The target is a TIGR04076 family protein from Actinomycetota.

Target sequence: MLPGSERVRVVVEKIDEMRGSGRVGDSFEVNGTALTLPPGGTFCPEALAVVLPIVVMRQSPLPADSWLIRKPWICGADARENLVMRVEGLDADEQESTEPGTEVTE

Starting nanobody, numbered sequentially along the chain: EVQLVESGGRLVRTGGSLRLSCAASGLISSLSYMSWFRQAPGKEREVVADIFWGGGGTWHADFVKGRFTISRDNAKNTVYLQMNSLKPEDTAVYYCAREDIRGRGEPDHWGQGTQVTVSS

Folding the sequences together gives this model.
């Protein structure tokens, strides 16, 4: 079975404590069966191992209320690091905007 | 133990507006989703909206999009649901829920619920 057609990007948005080579802003994209990094980029293999199964599922056609669309922020495995990644689709209309909500105060 | 307390549910007319609040008894971690769910009589509980506490990004179900807005006040550890253009179909008990993104991918705390009734 071929994977879905949705291109998917993962971006590291937050790290509480840097414990390895991972950095905020590290990213990769998956298009079909190809994973690409920005030129010269790297991505922490432990974080990749956590998120890649989610990416593969996110490539499939999904209902708009799928948890994979509702909850794009994923945490890596290291509890001291608390590396937070955002998983986003690149081809569909945005139902899960990453902009701040419509809050009036904080 | 974190406790979630919803308030603001009441009887309103079709077309009316209402704001629900959910106060958390402790600090809501930046690694949390906060959510509103609802359950109408004889129906399964369904998700209405989510907010990621770490950056405030939101999601709304299609059946409420344009009418309901999830928001937050970090200083008060409170999440809100602004409900506009209410319809009889919105009649339900509304529940606040929290999920830690380090957990099992489902809510780990629930409030007791607040009743919203929309009359014709």
């Amino acid at each position: 079975m071929l994977p879905g057609s949705e291109r998917v990007r993962v971006v590291v948005e937050k790290i509480d404590e840097m414990r390895g080579s991972g950095r905020v802003g590290d990213s990769f994209e998956v298009n079909g069966t190809a994973l690409t990094l920005p030129p010269g980029g790297t991505f922490c293999p432990e974080a990749l191992a956590v998120v890649l199964p989610i990416v593969v599922m996110r490539q499939s056609p999904l209902p708009a209320d799928s948890w994979l669309i509702r909850k794009p922020w994923i945490c890596g495995a290291d509890a001291r690091e608390n590396l937070v990644m955002r998983v986003e689709g690149l081809d569909a209309d945005e139902q899960e905007s990453t902009e701040p909500g419509t809050e009036v105060t904080e | 133990e974190v406790q979630l307390v919803e308030s603001g549910g009441r009887l309103v007319r079709t077309g009316g507006s209402l704001r629900l609040s959910c106060a958390a008894s402790g600090l809501i971690s930046s690694l949390s989703y906060m959510s509103w769910f609802r359950q109408a009589p004889g129906k399964e509980r369904e998700v209405v909206a989510d907010i990621f506490w770490g950056g405030g990004g939101t999601w709304h179900a299609d059946f409420v999009k344009g009418r309901f807005t999830i928001s937050r006040d970090n200083a008060k550890n409170t999440v809100y649901l602004q409900m506009n253009s209410l319809k009889p179909e919105d009649t339900a008990v509304y529940y606040c829920a929290r999920e830690d993104i380090r957990g099992r991918g489902e809510p780990d705390h629930w409030g007791q619920g607040t009743q919203v009734t929309v009359s014709s």

All structures and binding effects here come from calculation rather than experiment.

## Candidate 1: position 50

Replacing D with N at position 50, in the binder's CDR2, comes out ahead in the prediction. Aspartate forms a salt bridge with the target's R70, whereas neutral asparagine rests against that arginine and hydrogen bonds to its side chain and backbone. The binder's E99 picks up a salt bridge to R70, which may offset the lost one. This becomes the baseline, the best design so far, on which the next candidate is built.

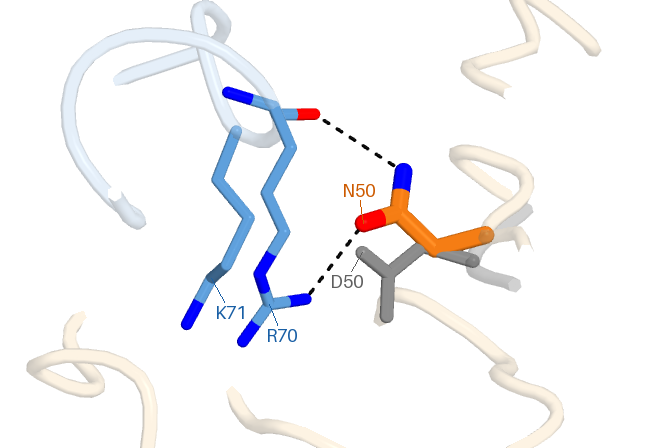
D to N at position 50 beside target R70 and K71, with the old side chain gray, the new one orange and target residues blue. Each close-up shows one of several predicted models, with close polar atoms joined by dashes; the text follows the consensus of the predictions, so the two can differ.

## Candidate 2: positions 50 and 102

N to Q at position 50, with R to V at position 102 in CDR3, is strongly disfavored by the calculation. Glutamine preserves the contacts with target R70. Valine, however, only grazes target C75 and loses arginine's hydrogen bond to the neighboring G76 backbone, making position 102 the likelier cause.

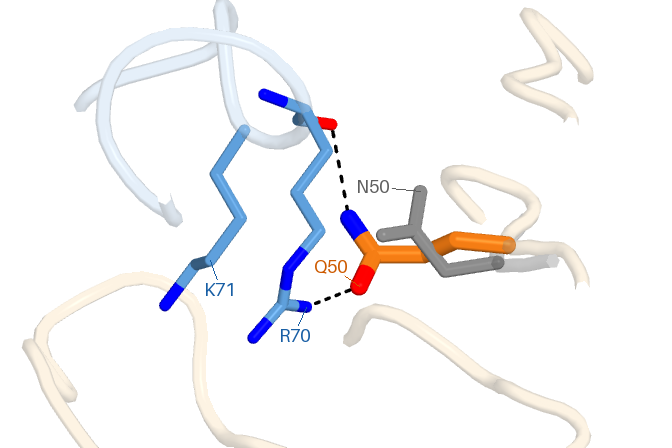
N to Q at position 50, with target R70 and K71.

## Candidate 3: positions 33 and 35

In CDR1, Y to E at position 33 and S to D at position 35 come out far behind in the prediction. The tyrosine lies against target K71 and W73, while the serine just reaches R70. No reliable complex emerges, so one can only suspect that added negative charge is a poor substitute for the ring.

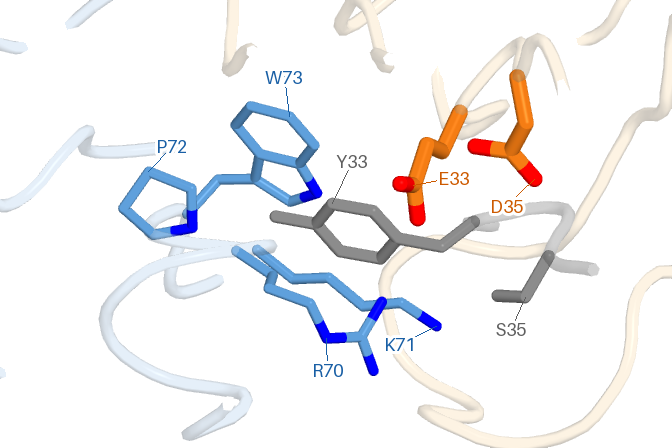
Y to E at position 33 and S to D at position 35, with target R70, K71 and W73.

## Candidate 4: positions 33 and 58

Y to L at position 33 plus T to S at position 58 in CDR2 is predicted to be very harmful. Leucine still meets target K71 and W73 but cannot make tyrosine's hydrogen bond to the W73 backbone. Position 58 remains peripheral. The binder shifts and loses contacts with target R70 and D65, suggesting that leucine may seat it differently than a flat ring does.

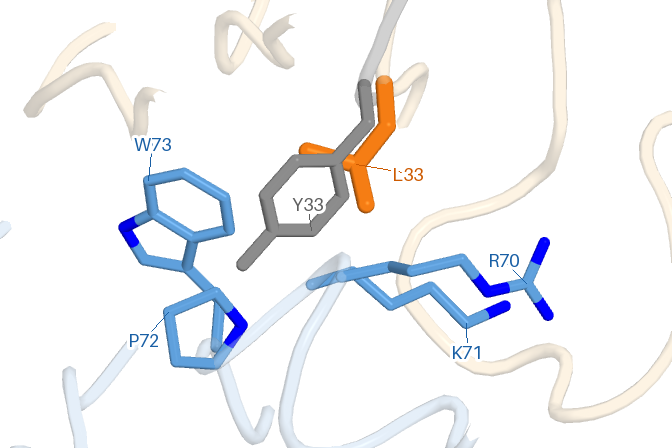
Y to L at position 33, with target R70, K71 and W73.

## Candidate 5: positions 52 and 55

The calculation disfavors F to W at position 52 combined with G to Y at position 55. Both CDR2 residues reach more of the target: tryptophan adds C75, and tyrosine hydrogen bonds to E13 while covering nearby surface. But the binder moves, and its Y33 loses hold of target W73. The added bulk seems to displace existing interactions.

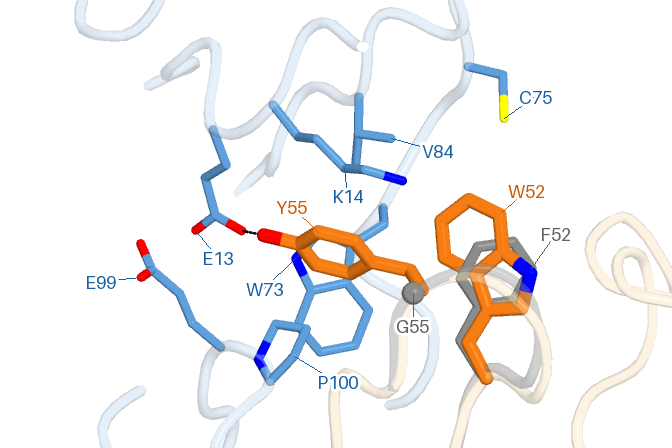
F to W at position 52 and G to Y at position 55 near target E13, W73 and C75, with the old binder laid onto the new pose.

## Candidate 6: positions 57 and 58

G to S at position 57 and T to Y at position 58 come out behind in the prediction. Both original residues only skim the target. Serine adds hydrogen bonds to target E13 and W73, while tyrosine finds little to hold. The binder resettles at the expense of contacts with target R70 and D65, apparently a poor trade.

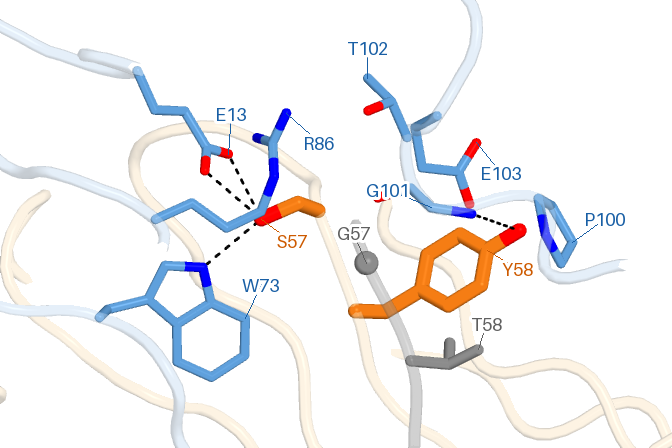
G to S at position 57 and T to Y at position 58, with target E13, W73 and R86.

## Candidate 7: positions 35 and 52

Pairing S to Q at position 35 with F to V at position 52 is strongly disfavored by the calculation. The binder cannot be placed with confidence. Valine may be too small to cover target W73 and V84 as phenylalanine does, or glutamine may crowd target R70.

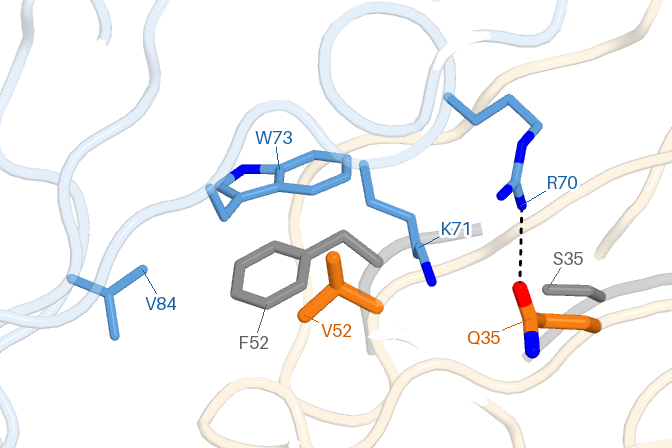
S to Q at position 35 and F to V at position 52, with target R70, W73 and V84.

## Candidate 8: positions 33 and 50

Y to W at position 33 and N to Y at position 50 are together predicted to be very harmful. The modelled placement is too uncertain to read new contacts from. Both original residues sit directly against the target stretch from R70 to W73, where larger rings may not fit.

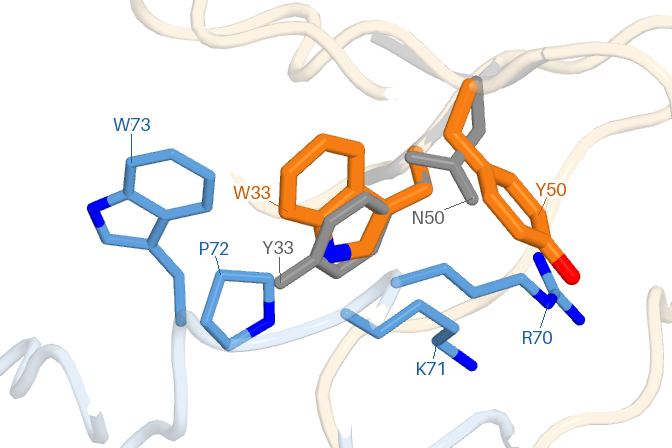
Y to W at position 33 and N to Y at position 50 near target R70 to W73, with the variant laid onto the earlier pose.

## Candidate 9: positions 58 and 59

With T to E at position 58 and W to M at position 59, the binder falls far behind in the prediction. No dependable arrangement is found. Tryptophan offers a broad face to target D65 and R70, which flexible methionine may fail to match, though the new charge could also contribute.

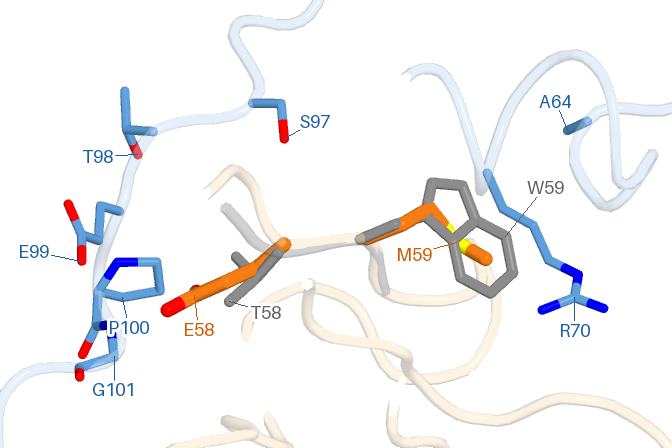
T to E at position 58 and W to M at position 59 near target A64, R70 and P100, with the variant laid onto the earlier pose.

## Candidate 10: positions 33 and 57

The calculation strongly disfavors Y to M at position 33 alongside G to F at position 57. Methionine still touches target K71 and W73, without the hydrogen bond, and phenylalanine adds bulk against target R70, P72 and W73. The binder shifts, giving up contacts with target I74, N82 and V84. Either replacement could be responsible.

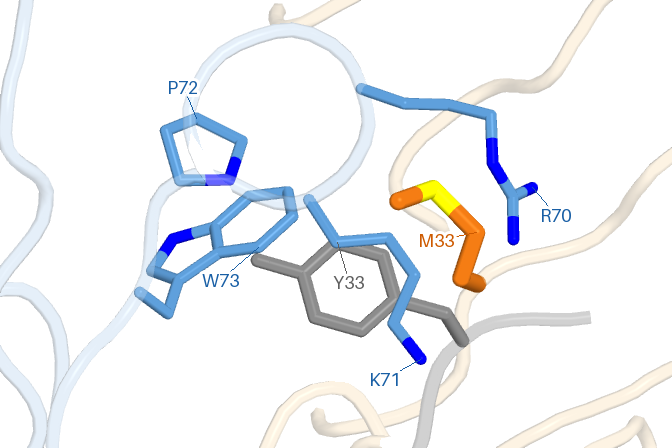
Y to M at position 33, with target R70, K71 and W73.

## Candidate 11: position 52

F to Y at position 52 is predicted to be harmless, finishing about level with the baseline. The ring stays on target W73 but leaves V84, and the binder's R72 gains a backbone hydrogen bond with target V104. The extra hydroxyl appears tolerable, but the baseline keeps phenylalanine.

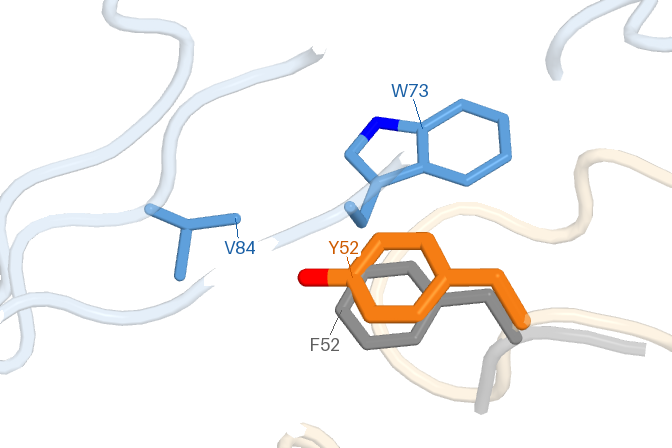
F to Y at position 52, with target W73 and V84.

## Candidate 12: positions 55 and 104

G to N at position 55, with R to Y at position 104 in CDR3, is favored by the calculation. Asparagine reaches target W73, where glycine has no lasting contact. Tyrosine keeps arginine's contact with target W67 and adds I54, and a ring plausibly suits these hydrophobic helix residues better than a charged group. Either replacement may supply the gain, and both enter the baseline.

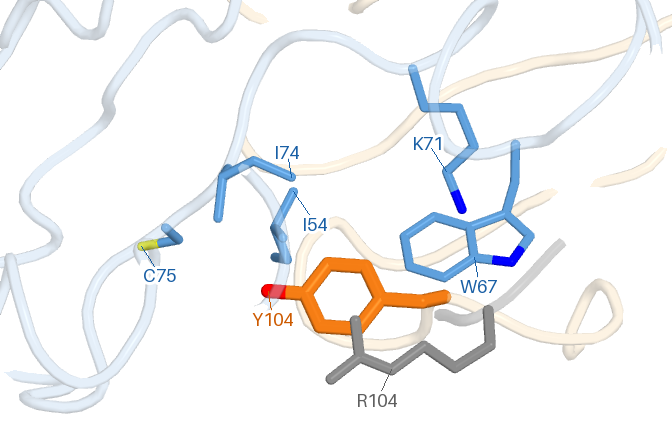
R to Y at position 104, with target I54, W67 and I74.

## Candidate 13: positions 55 and 102

N to I at position 55 and R to I at position 102 come out behind in the prediction. Position 55 keeps target W73 and adds K14. Position 102 loses its packing against target C75 and its hydrogen bonds to N82 and the G76 backbone. As in candidate 2, a short hydrophobic residue seems unable to replace arginine's reach and polar tip.

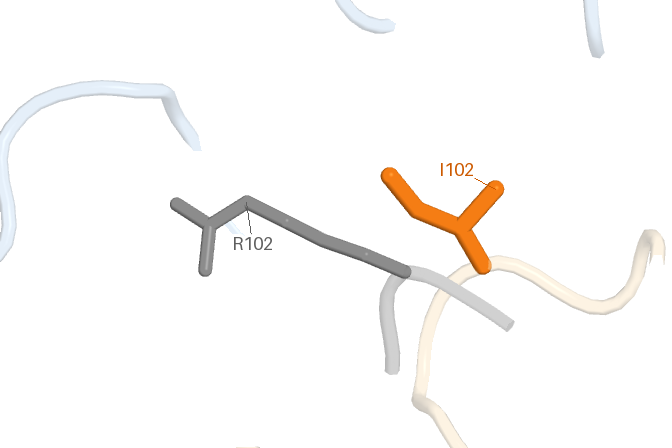
R to I at position 102, with the old binder laid onto the new pose and no target residue close enough to draw.

## Candidate 14: positions 33 and 50

Y to F at position 33 together with N to D at position 50 is predicted to be helpful. Phenylalanine stays against target K71 and W73 without tyrosine's hydrogen bond, suggesting that the ring matters more than the hydroxyl. Aspartate restores its salt bridge to target R70 and touches K71, while the binder's E99 gives up its bridge to R70.

Both replacements join the baseline. This reverses candidate 1, so either the preference at position 50 depends on its surroundings or phenylalanine outweighs a cost there.

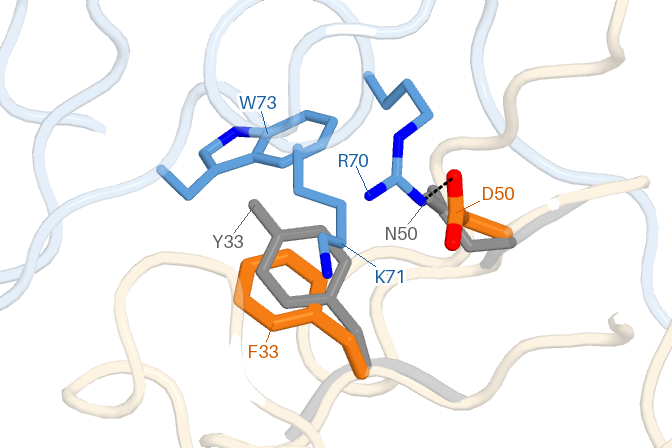
Y to F at position 33 and N to D at position 50 near target R70, K71 and W73, with the old binder laid onto the new pose.

## Candidate 15: positions 99 and 104

In CDR3, E to D at position 99 plus Y to F at position 104 is disfavored by the calculation. The shorter acid retains the salt bridge to target K71, and the ring keeps target W67 while exchanging I74 for I54. The binder's I101 loses target V84, but these modest changes do not clearly explain the result.

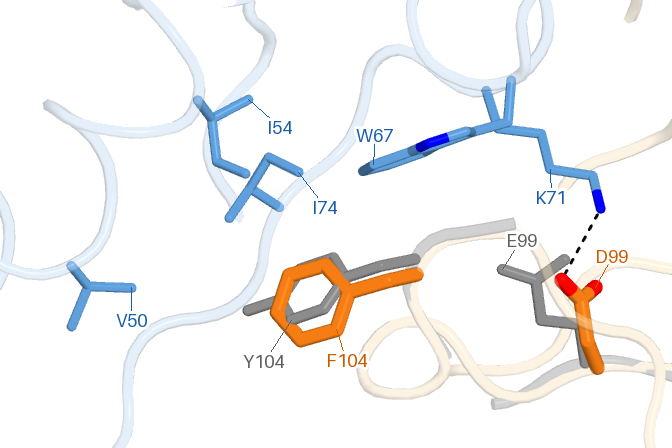
E to D at position 99 and Y to F at position 104, with target I54, W67, K71 and I74.

## Candidate 16: positions 33 and 54

F to Y at position 33 and G to R at position 54 come out far behind in the prediction. Tyrosine regains its hydrogen bond to the target's W73 backbone. Arginine, replacing a CDR2 glycine with no stable contact, puts positive charge against target K14, and the binder shifts. Repulsion is a likely contributor, since earlier baselines accommodate the tyrosine.

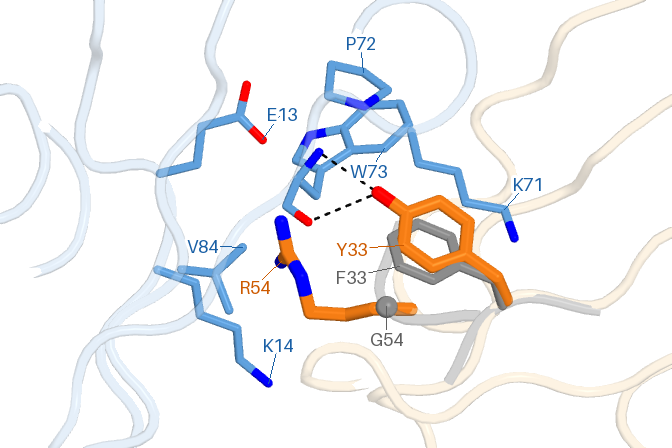
F to Y at position 33 and G to R at position 54, with target K14, K71 and W73.

## Candidate 17: positions 101 and 104

I to V at position 101 with Y to R at position 104 is predicted to be very harmful. Isoleucine nestles among target W73, I74, C75 and V84, whereas valine only brushes W73 and C75. Arginine scarcely reaches target W67 and loses I74, and the binder moves. Thinner coverage of this hydrophobic surface probably explains the drop.

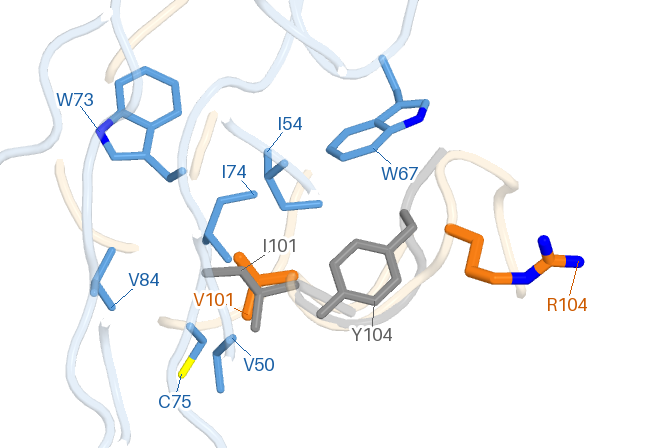
I to V at position 101 and Y to R at position 104, with target W67, W73, I74, C75 and V84.

## What this target wants

The best design overall is candidate 14, which comes out far ahead of the start in the prediction and has a confidently modelled interface. It carries Y to F at position 33, G to N at position 55 and R to Y at position 104, with position 50 back at aspartate.

Final sequence: EVQLVESGGRLVRTGGSLRLSCAASGLISSLSFMSWFRQAPGKEREVVADIFWGNGGTWHADFVKGRFTISRDNAKNTVYLQMNSLKPEDTAVYYCAREDIRGYGEPDHWGQGTQVTVSS

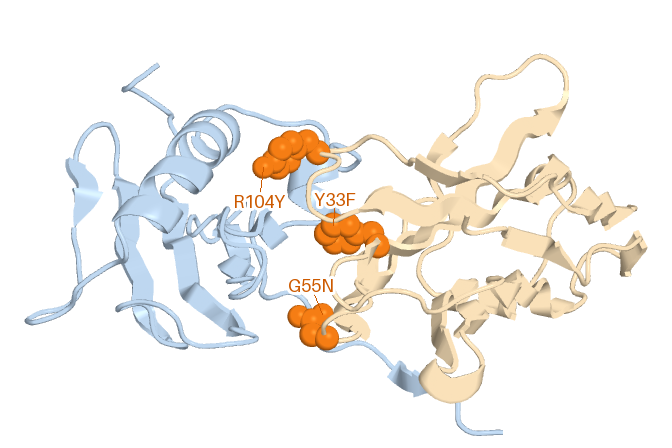
The final complex, with the target pale blue, the binder pale orange and side chains that differ from the start as orange spheres.

The predictions favor a binder that surrounds target W73 and its neighbors with aromatic rings at positions 33 and 52, isoleucine at 101 and a modest polar residue at 55. The target's positive R70 and K71 are met by the binder's D50 and E99, with asparagine also workable at 50. Around this core, the favored design has tryptophan at 59 against target D65 and R70, arginine at 102 reaching target C75 and G76, and tyrosine at 104 against target W67 and I74.

Because most replacements come in pairs, the cautions are inferences. The predictions argue against removing the rings at 33, 52 or 59, shortening 101 or 102, and placing positive charge near target K14. They also disfavor added bulk in CDR2 when its new contacts come at the cost of established ones.